Student: The target is a protein containing an RNA polymerase sigma-70 region 4 domain, and the binder is a nanobody.

Target sequence, possibly one domain of the protein: MTKKEMEELISIKQEINAIEMSLCAPKSTYTFAFYKDYKTGYPIPKIEMGYDDGSICKDQLIKKLIATKKKLQAKIIDAERFIETQTDSELRTILRSYYINGLSQEEIGKLLGYDRSTITKKLKRFWKMKI

Starting binder: QVQLQESGGGLVQAGGSLRLSCAKSGRPLSTVAMGWFRQAPGKEREFVAAIAAYLGTTNYADSVKGRFTILRDKGMNTAYLQMNSLEPEDTAVYYCAALLLDEDTPELYEFWGQGTQVTVSS

The predicted pose of the binder on its target:
Amino acid sequence: MTKKEMEELISIKQEINAIEMSLCAPKSTYTFAFYKDYKTGYPIPKIEMGYDDGSICKDQLIKKLIATKKKLQAKIIDAERFIETQTDSELRTILRSYYINGLSQEEIGKLLGYDRSTITKKLKRFWKMKI
Amino acid sequence: QVQLQESGGGLVQAGGSLRLSCAKSGRPLSTVAMGWFRQAPGKEREFVAAIAAYLGTTNYADSVKGRFTILRDKGMNTAYLQMNSLEPEDTAVYYCAALLLDEDTPELYEFWGQGTQVTVSS
């Protein structure tokens, strides 16, 4: 797996969160809010102007959420396999904590007894040396 | 099948604090979000706060921003509402709500707790 593929895990998690926040917002704002909010990075529903049926908007978001979670699960499987190919157990812990478990590099440093900058350097060295 | 149980309500003086808890139990549906709503006597129920399940992003009503904090546990079975700097206008029945997904059907369900009374005296 490439660095870009591993970082996509983080982006997909952020997309899931955005969809979840959209689903819990007040019902009447979905029809027009999605139409206007696509510039802010929120999901863009394909609902035409004049639709005031929140259930149709919810159905599209639910389907997107399930598809996005399924995509994430498949990518996590690939990432787990890739991590297990690394022989260094400390490196496996760092990769899993950061890309799979979503810990900050500072939190990982606390777990392993390192500064955040040390975790950053270890990740940079790993991706620079990966073949 | 799913139950939401609120706790932590009560009587408090203005300027005081309370922490509400909402525990989800029963059928293990996938949590999308948990939140709090409130209803004062003679008024419509209003949104207070919500927290998304995956990353824990929060949203608040303008009237409570900076005073209330919504939190969740790691397992997404409990949500908390930390209420600071309480005002008499915060007096209401506070309801927990959860947005739960059955990934198999799929269907999205709203579940509501029984409510817990919060009374803020002058």

Where do they meet?

Tutor: The binder's CDR1 and CDR2 loops sit against the target helix spanning K13 to C24, while CDR3 also reaches target I62, I66 and K69. All structures and outcomes here come from a model's predictions of each variant's interface, not from measurement.

Student: The first step is T58N, at a CDR2 position with no stable target contact. Is it harmful or helpful?

Tutor: Neither; it is predicted to be roughly neutral. N58 also stays uninvolved, which probably explains this, although binder L108 picks up target K58. The starting design stays.

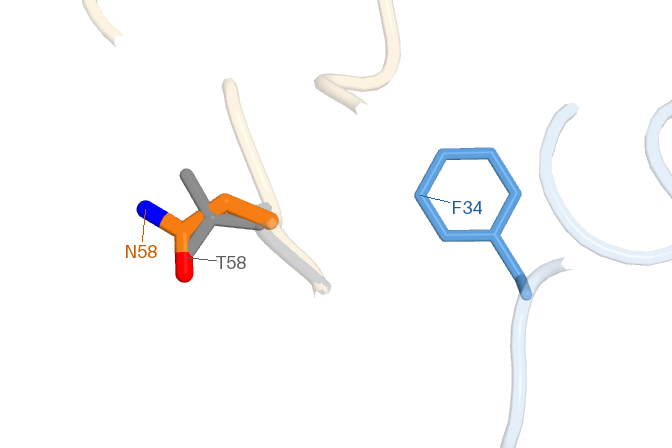
T58N near target F34, with the old binder laid onto the new pose, the old side chain gray, the new one orange and the target blue. The close-ups each come from a single predicted structure, whose polar contacts are dashed; only those that persist from model to model count as bonds in the text.

Student: Binder T57 hydrogen-bonds to target N17 and rests against M21. Which binds more strongly, T57M or the best design so far?

Tutor: The existing design, by prediction. The variant has no reliable pose to inspect, but methionine lacks threonine's hydroxyl, so losing that hydrogen bond is a plausible cause.

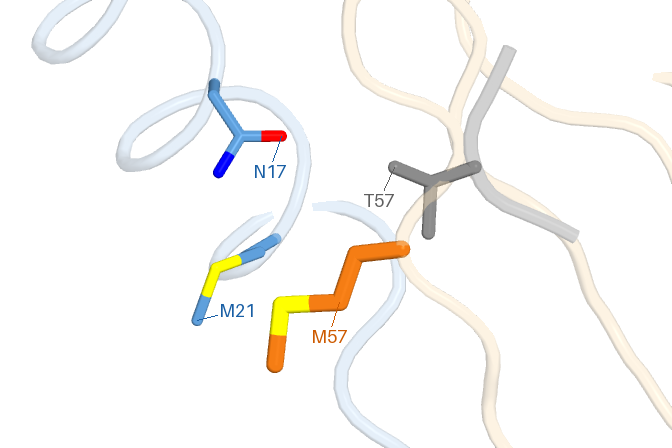
T57M with target N17 and M21.

Student: In CDR1, A33 touches target C24. Does A33L leave binding unchanged?

Tutor: No, predicted binding goes down. The binder's placement becomes uncertain; leucine may be too bulky so close to the helix.

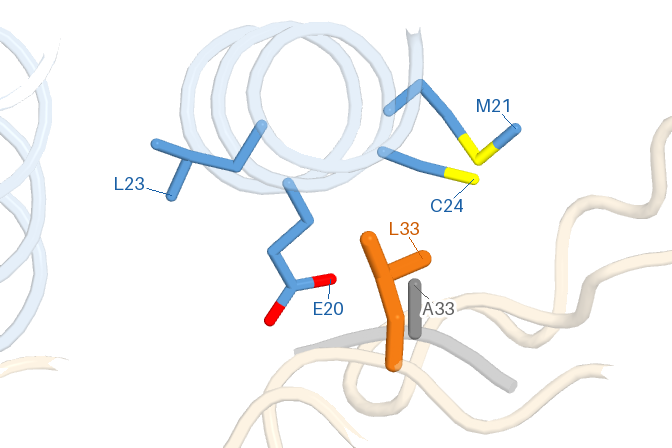
A33L with target E20, M21, L23 and C24.

Student: CDR2's G56 grazes target N17, and CDR3's L99 lies against target L23 and C24. Suppose G56T+L99I were introduced?

Tutor: Binding would be expected to weaken, and no dependable pose emerges. Both new side chains branch near the backbone and might strain their loops, but neither swap can be singled out.

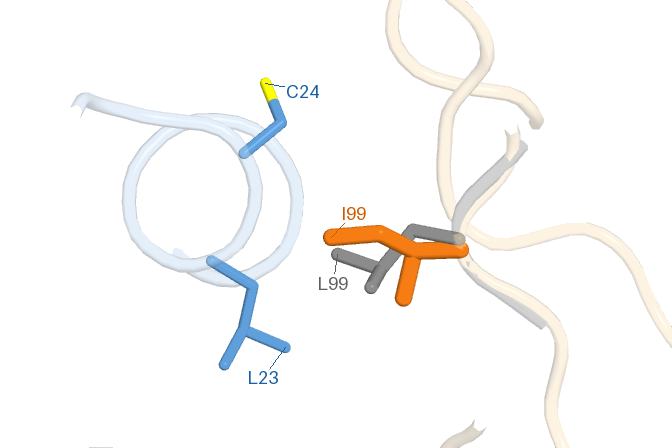
L99I with target L23 and C24, the variant laid onto the earlier pose.

Student: A52 in CDR2 contacts target M21. After A52P, does the binder attach better?

Tutor: No, about as before in the model, so alanine stays. Proline still meets M21, apparently fitting without adding anything.

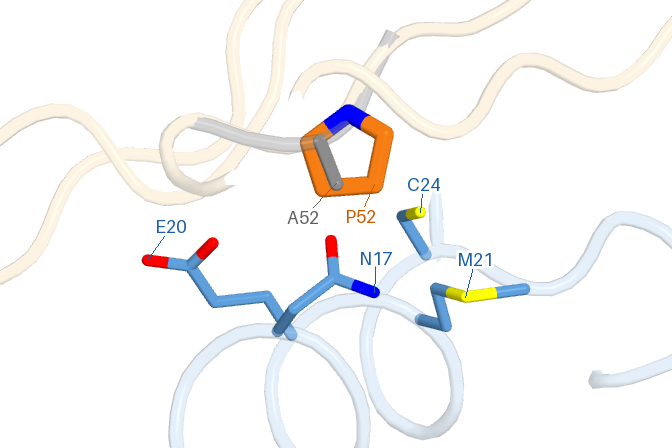
A52P with target N17, E20, M21 and C24, the old binder laid onto the new pose.

Student: Binder A33 touches target C24, and CDR3's L108 touches target I62. Does A33P+L108I bring stronger binding?

Tutor: No, predicted binding weakens, leaving no trustworthy pose. Proline could distort CDR1, or isoleucine could fit poorly against I62; the pair leaves the cause open.

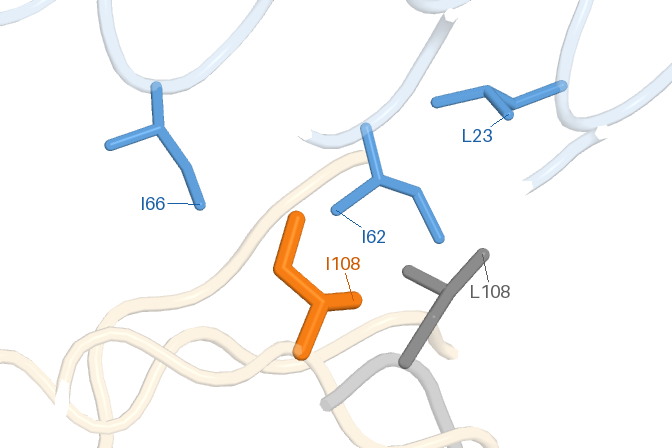
L108I with target L23, I62 and I66.

Student: CDR2's L55 lies along target K13, Q14 and N17, while binder L99 meets target L23 and C24. Does L55H+L99I harm or help?

Tutor: It is predicted to harm, and the pose is unresolved. Both variants containing L99I fare worse, which casts suspicion on it, but the more polar histidine could also spoil leucine's packing along the helix.

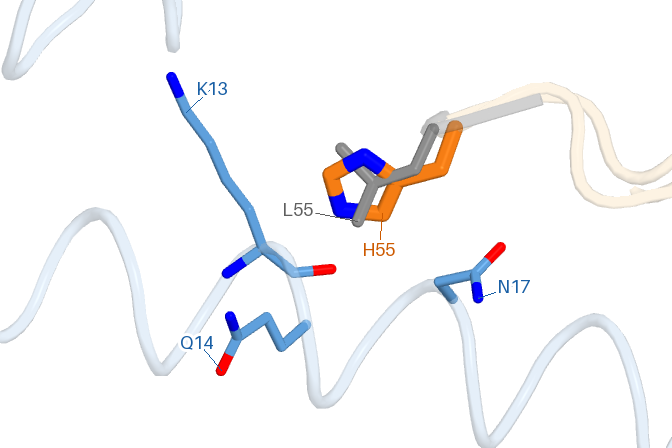
L55H with target K13, Q14 and N17.

Student: A53 in CDR2 hydrogen-bonds through its backbone to target E20. How does A53K rank against the best design so far?

Tutor: They look equivalent in the prediction, so the swap is dropped. The bond survives, presumably because it doesn't involve the side chain, and lysine forms no salt bridge. Binder F47 gains target P26, while binder L55 loses target K13.

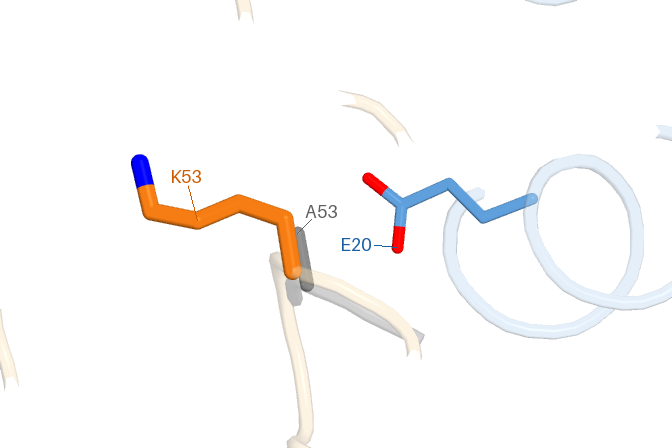
A53K with target E20.

Student: Back at binder A52, beside target M21, does A52L leave binding unchanged?

Tutor: No, predicted binding rises greatly, making this the best design so far. L52 reaches target E20 and Y35 as well as M21, and the binder's framework F37 gains target F34. Leucine probably fills space between the helix and a target loop that alanine and proline are too short to span.

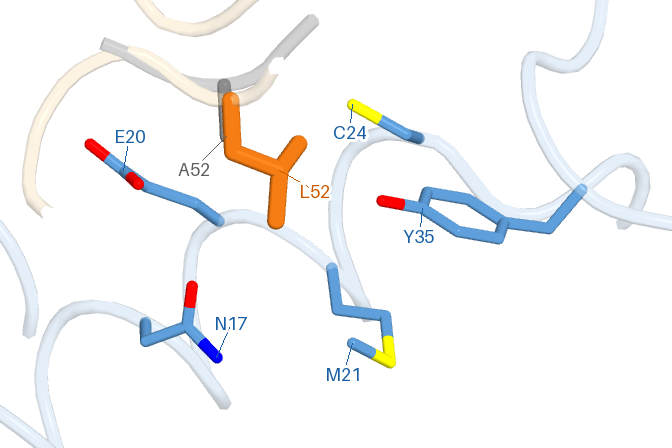
A52L with target N17, E20, M21, C24 and Y35.

Student: With A52L carried forward, CDR2's N59 hydrogen-bonds to the backbone of target F34 and touches Y35. What would N59I do?

Tutor: Little change is predicted, and N59 stays. Isoleucine contacts target M21 instead, and binder L52 gains target C24. Meanwhile binder L108 and E110 lose target Y30 and T31, respectively. Gains on the helix may offset losses on the loop.

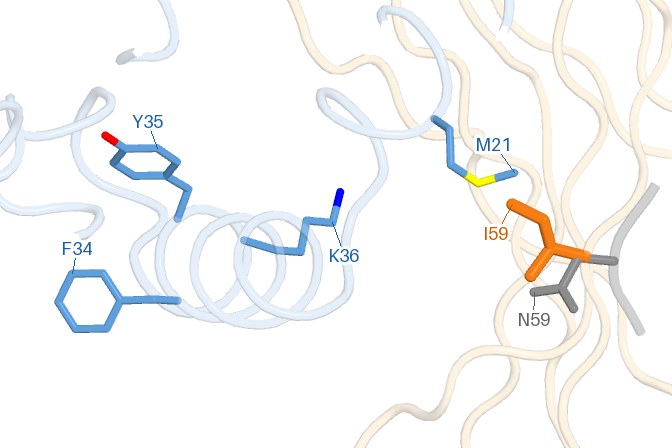
N59I with target M21, F34, Y35 and K36.

Student: CDR1's V32 leans on target E20. Does the binder attach better after V32T?

Tutor: No, it is predicted to attach less well. T32 still touches E20, so the contacts don't explain it. Perhaps replacing a methyl with a hydroxyl buries a polar group without a partner.

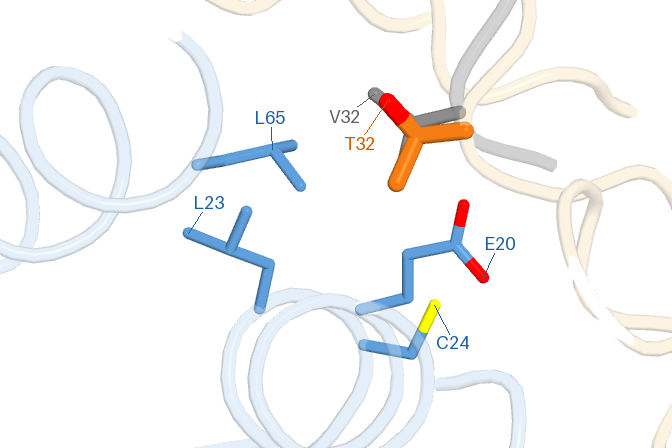
V32T with target E20, L23, C24 and L65.

Student: Binder L52 meets target E20, M21 and Y35, and binder N59 holds target F34 and Y35. Does L52F+N59P strengthen binding?

Tutor: No, modelled binding weakens. F52 keeps those neighbours and adds target C24, while P59 keeps Y35 but loses the hydrogen bond to F34. That loss, proline's rigidity or crowding by the aromatic ring could each be responsible.

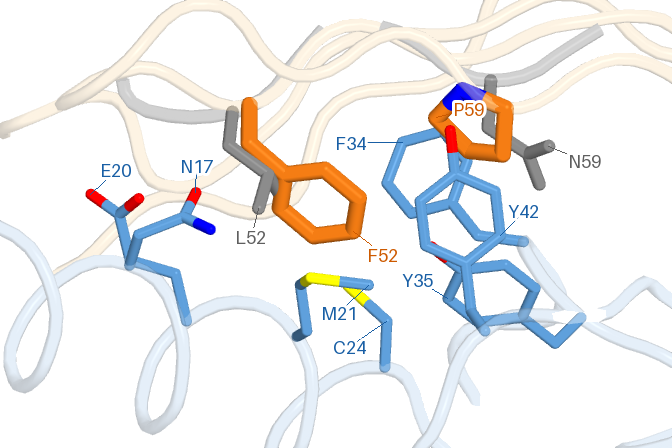
L52F+N59P with target E20, M21, C24, F34 and Y35.

Student: Binder A33 and CDR2's A50 both touch target F34 at this stage. Is A33L+A50F harmful or helpful?

Tutor: Harmful, the model suggests. The binder shifts, and both residues trade F34 for target C24, with F50 also meeting M21. Binder L99 loses target F32, binder E110 loses its bond to the target's T31 backbone, and binder L108 trades target L23 for K58. Added bulk may displace the loop contacts, consistent with the earlier setback from A33L alone.

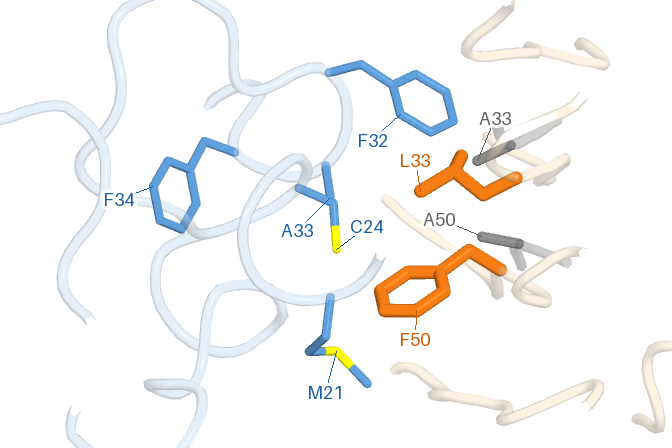
A33L+A50F with target M21, C24, F32 and F34.

Student: CDR3's E110 lies against target Y30, T31 and F32 and hydrogen-bonds to T31, while binder N59 holds target F34 and Y35. Which is stronger, N59M+E110S or the best design so far?

Tutor: Neither in the prediction, so neither swap is kept. In a shifted pose, M59 meets target M21, S110 meets target F34, and binder L108 leaves target Y30. New packing may compensate for the lost hydrogen bonds.

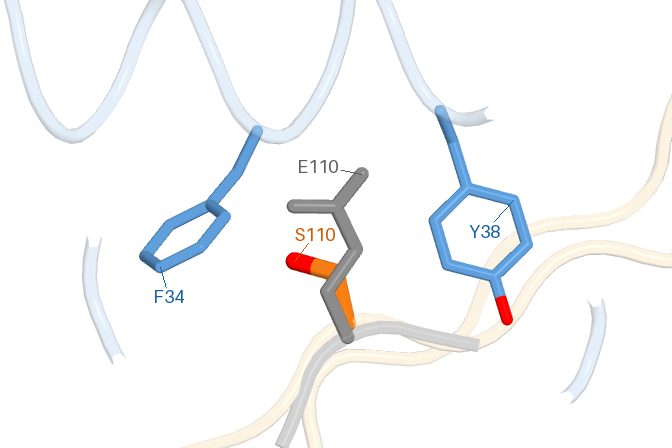
E110S with target F34 and Y38, the old binder laid onto the new pose.

Student: CDR2's Y54 touches target K13, I16 and L72, with a backbone hydrogen bond to E20. CDR3's E107 has no lasting contact. Does Y54I+E107R leave binding unchanged?

Tutor: No, predicted binding goes up, and both swaps join the best design so far. I54 keeps the backbone bond, K13 and I16, gives up L72, and nestles against target N17 and E20. R107 only brushes target K46 and E48. As the pose moves, binder L101 gains target L65 and binder F37 loses target F34. The smaller isoleucine may seat better on the helix, and arginine may suit the acidic E48, but their effects can't be separated.

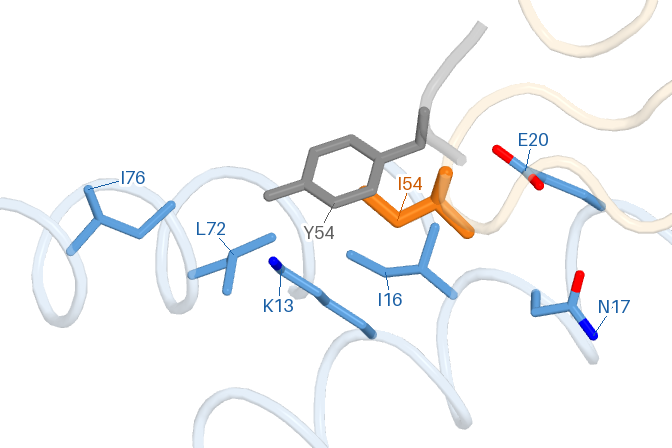
Y54I with target K13, I16, N17, E20 and L72.

Student: Binder A53 still makes its backbone bond to target E20. Suppose the next step is A53V?

Tutor: Binding would be expected to weaken severely. The bond disappears and V53 only skims E20, although binder L52 gains target C24 in the altered pose. Since lysine is tolerated here in the starting design, branching beside the backbone is a likelier problem than size alone.

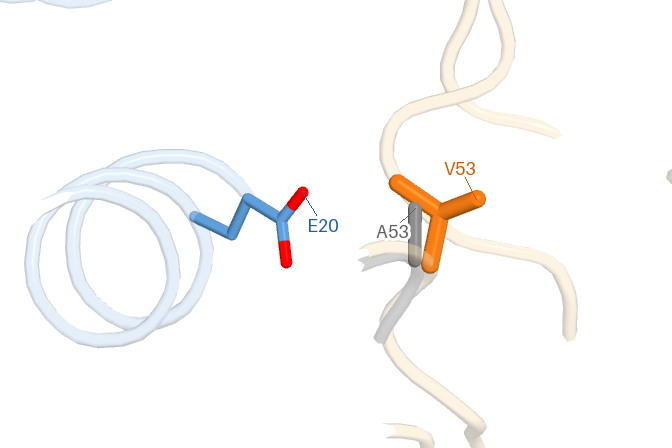
A53V with target E20.

Student: Which design comes out best overall?

Tutor: A52L+Y54I+E107R, predicted to bind far better than the start: QVQLQESGGGLVQAGGSLRLSCAKSGRPLSTVAMGWFRQAPGKEREFVAAILAILGTTNYADSVKGRFTILRDKGMNTAYLQMNSLEPEDTAVYYCAALLLDEDTPRLYEFWGQGTQVTVSS

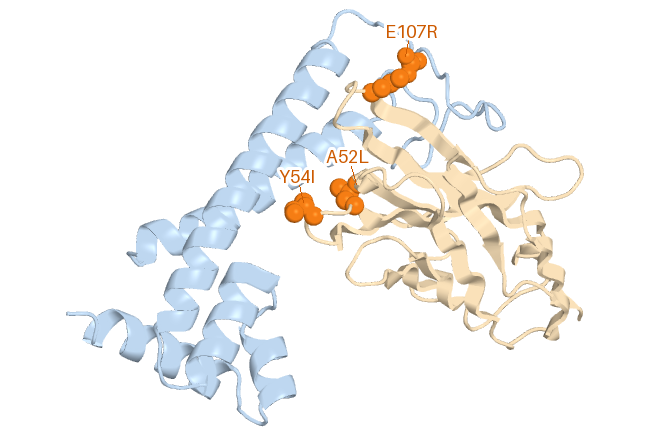
The final complex, with the target pale blue, the binder pale orange and the side chains from A52L+Y54I+E107R as orange spheres.

Student: So what does this target want from a binder?

Tutor: The predictions favor a CDR2 fitted closely to the helix. Leucine at binder position 52, the only swap that helps when tried alone, ends up against target E20, M21 and F34. The backbones of binder A53 and I54 bond to target E20, binder T57 offers a hydroxyl to target N17, and the aliphatic I54 and L55 cover the helix near target K13.

In CDR3, they favor nonpolar L99, L101, P106 and L108 over the target patch of L23, Y30, I62, L65 and I66, with acidic E103 paired to target K69. R107 is supported only alongside I54. Binder positions 58, 59 and 110 tolerate some change.

They argue against valine at binder position 53, threonine at 32, methionine at 57 and bulk at 33. Isoleucine at 99 and phenylalanine at 50 or 52 are also suspect, though only on the evidence of paired swaps.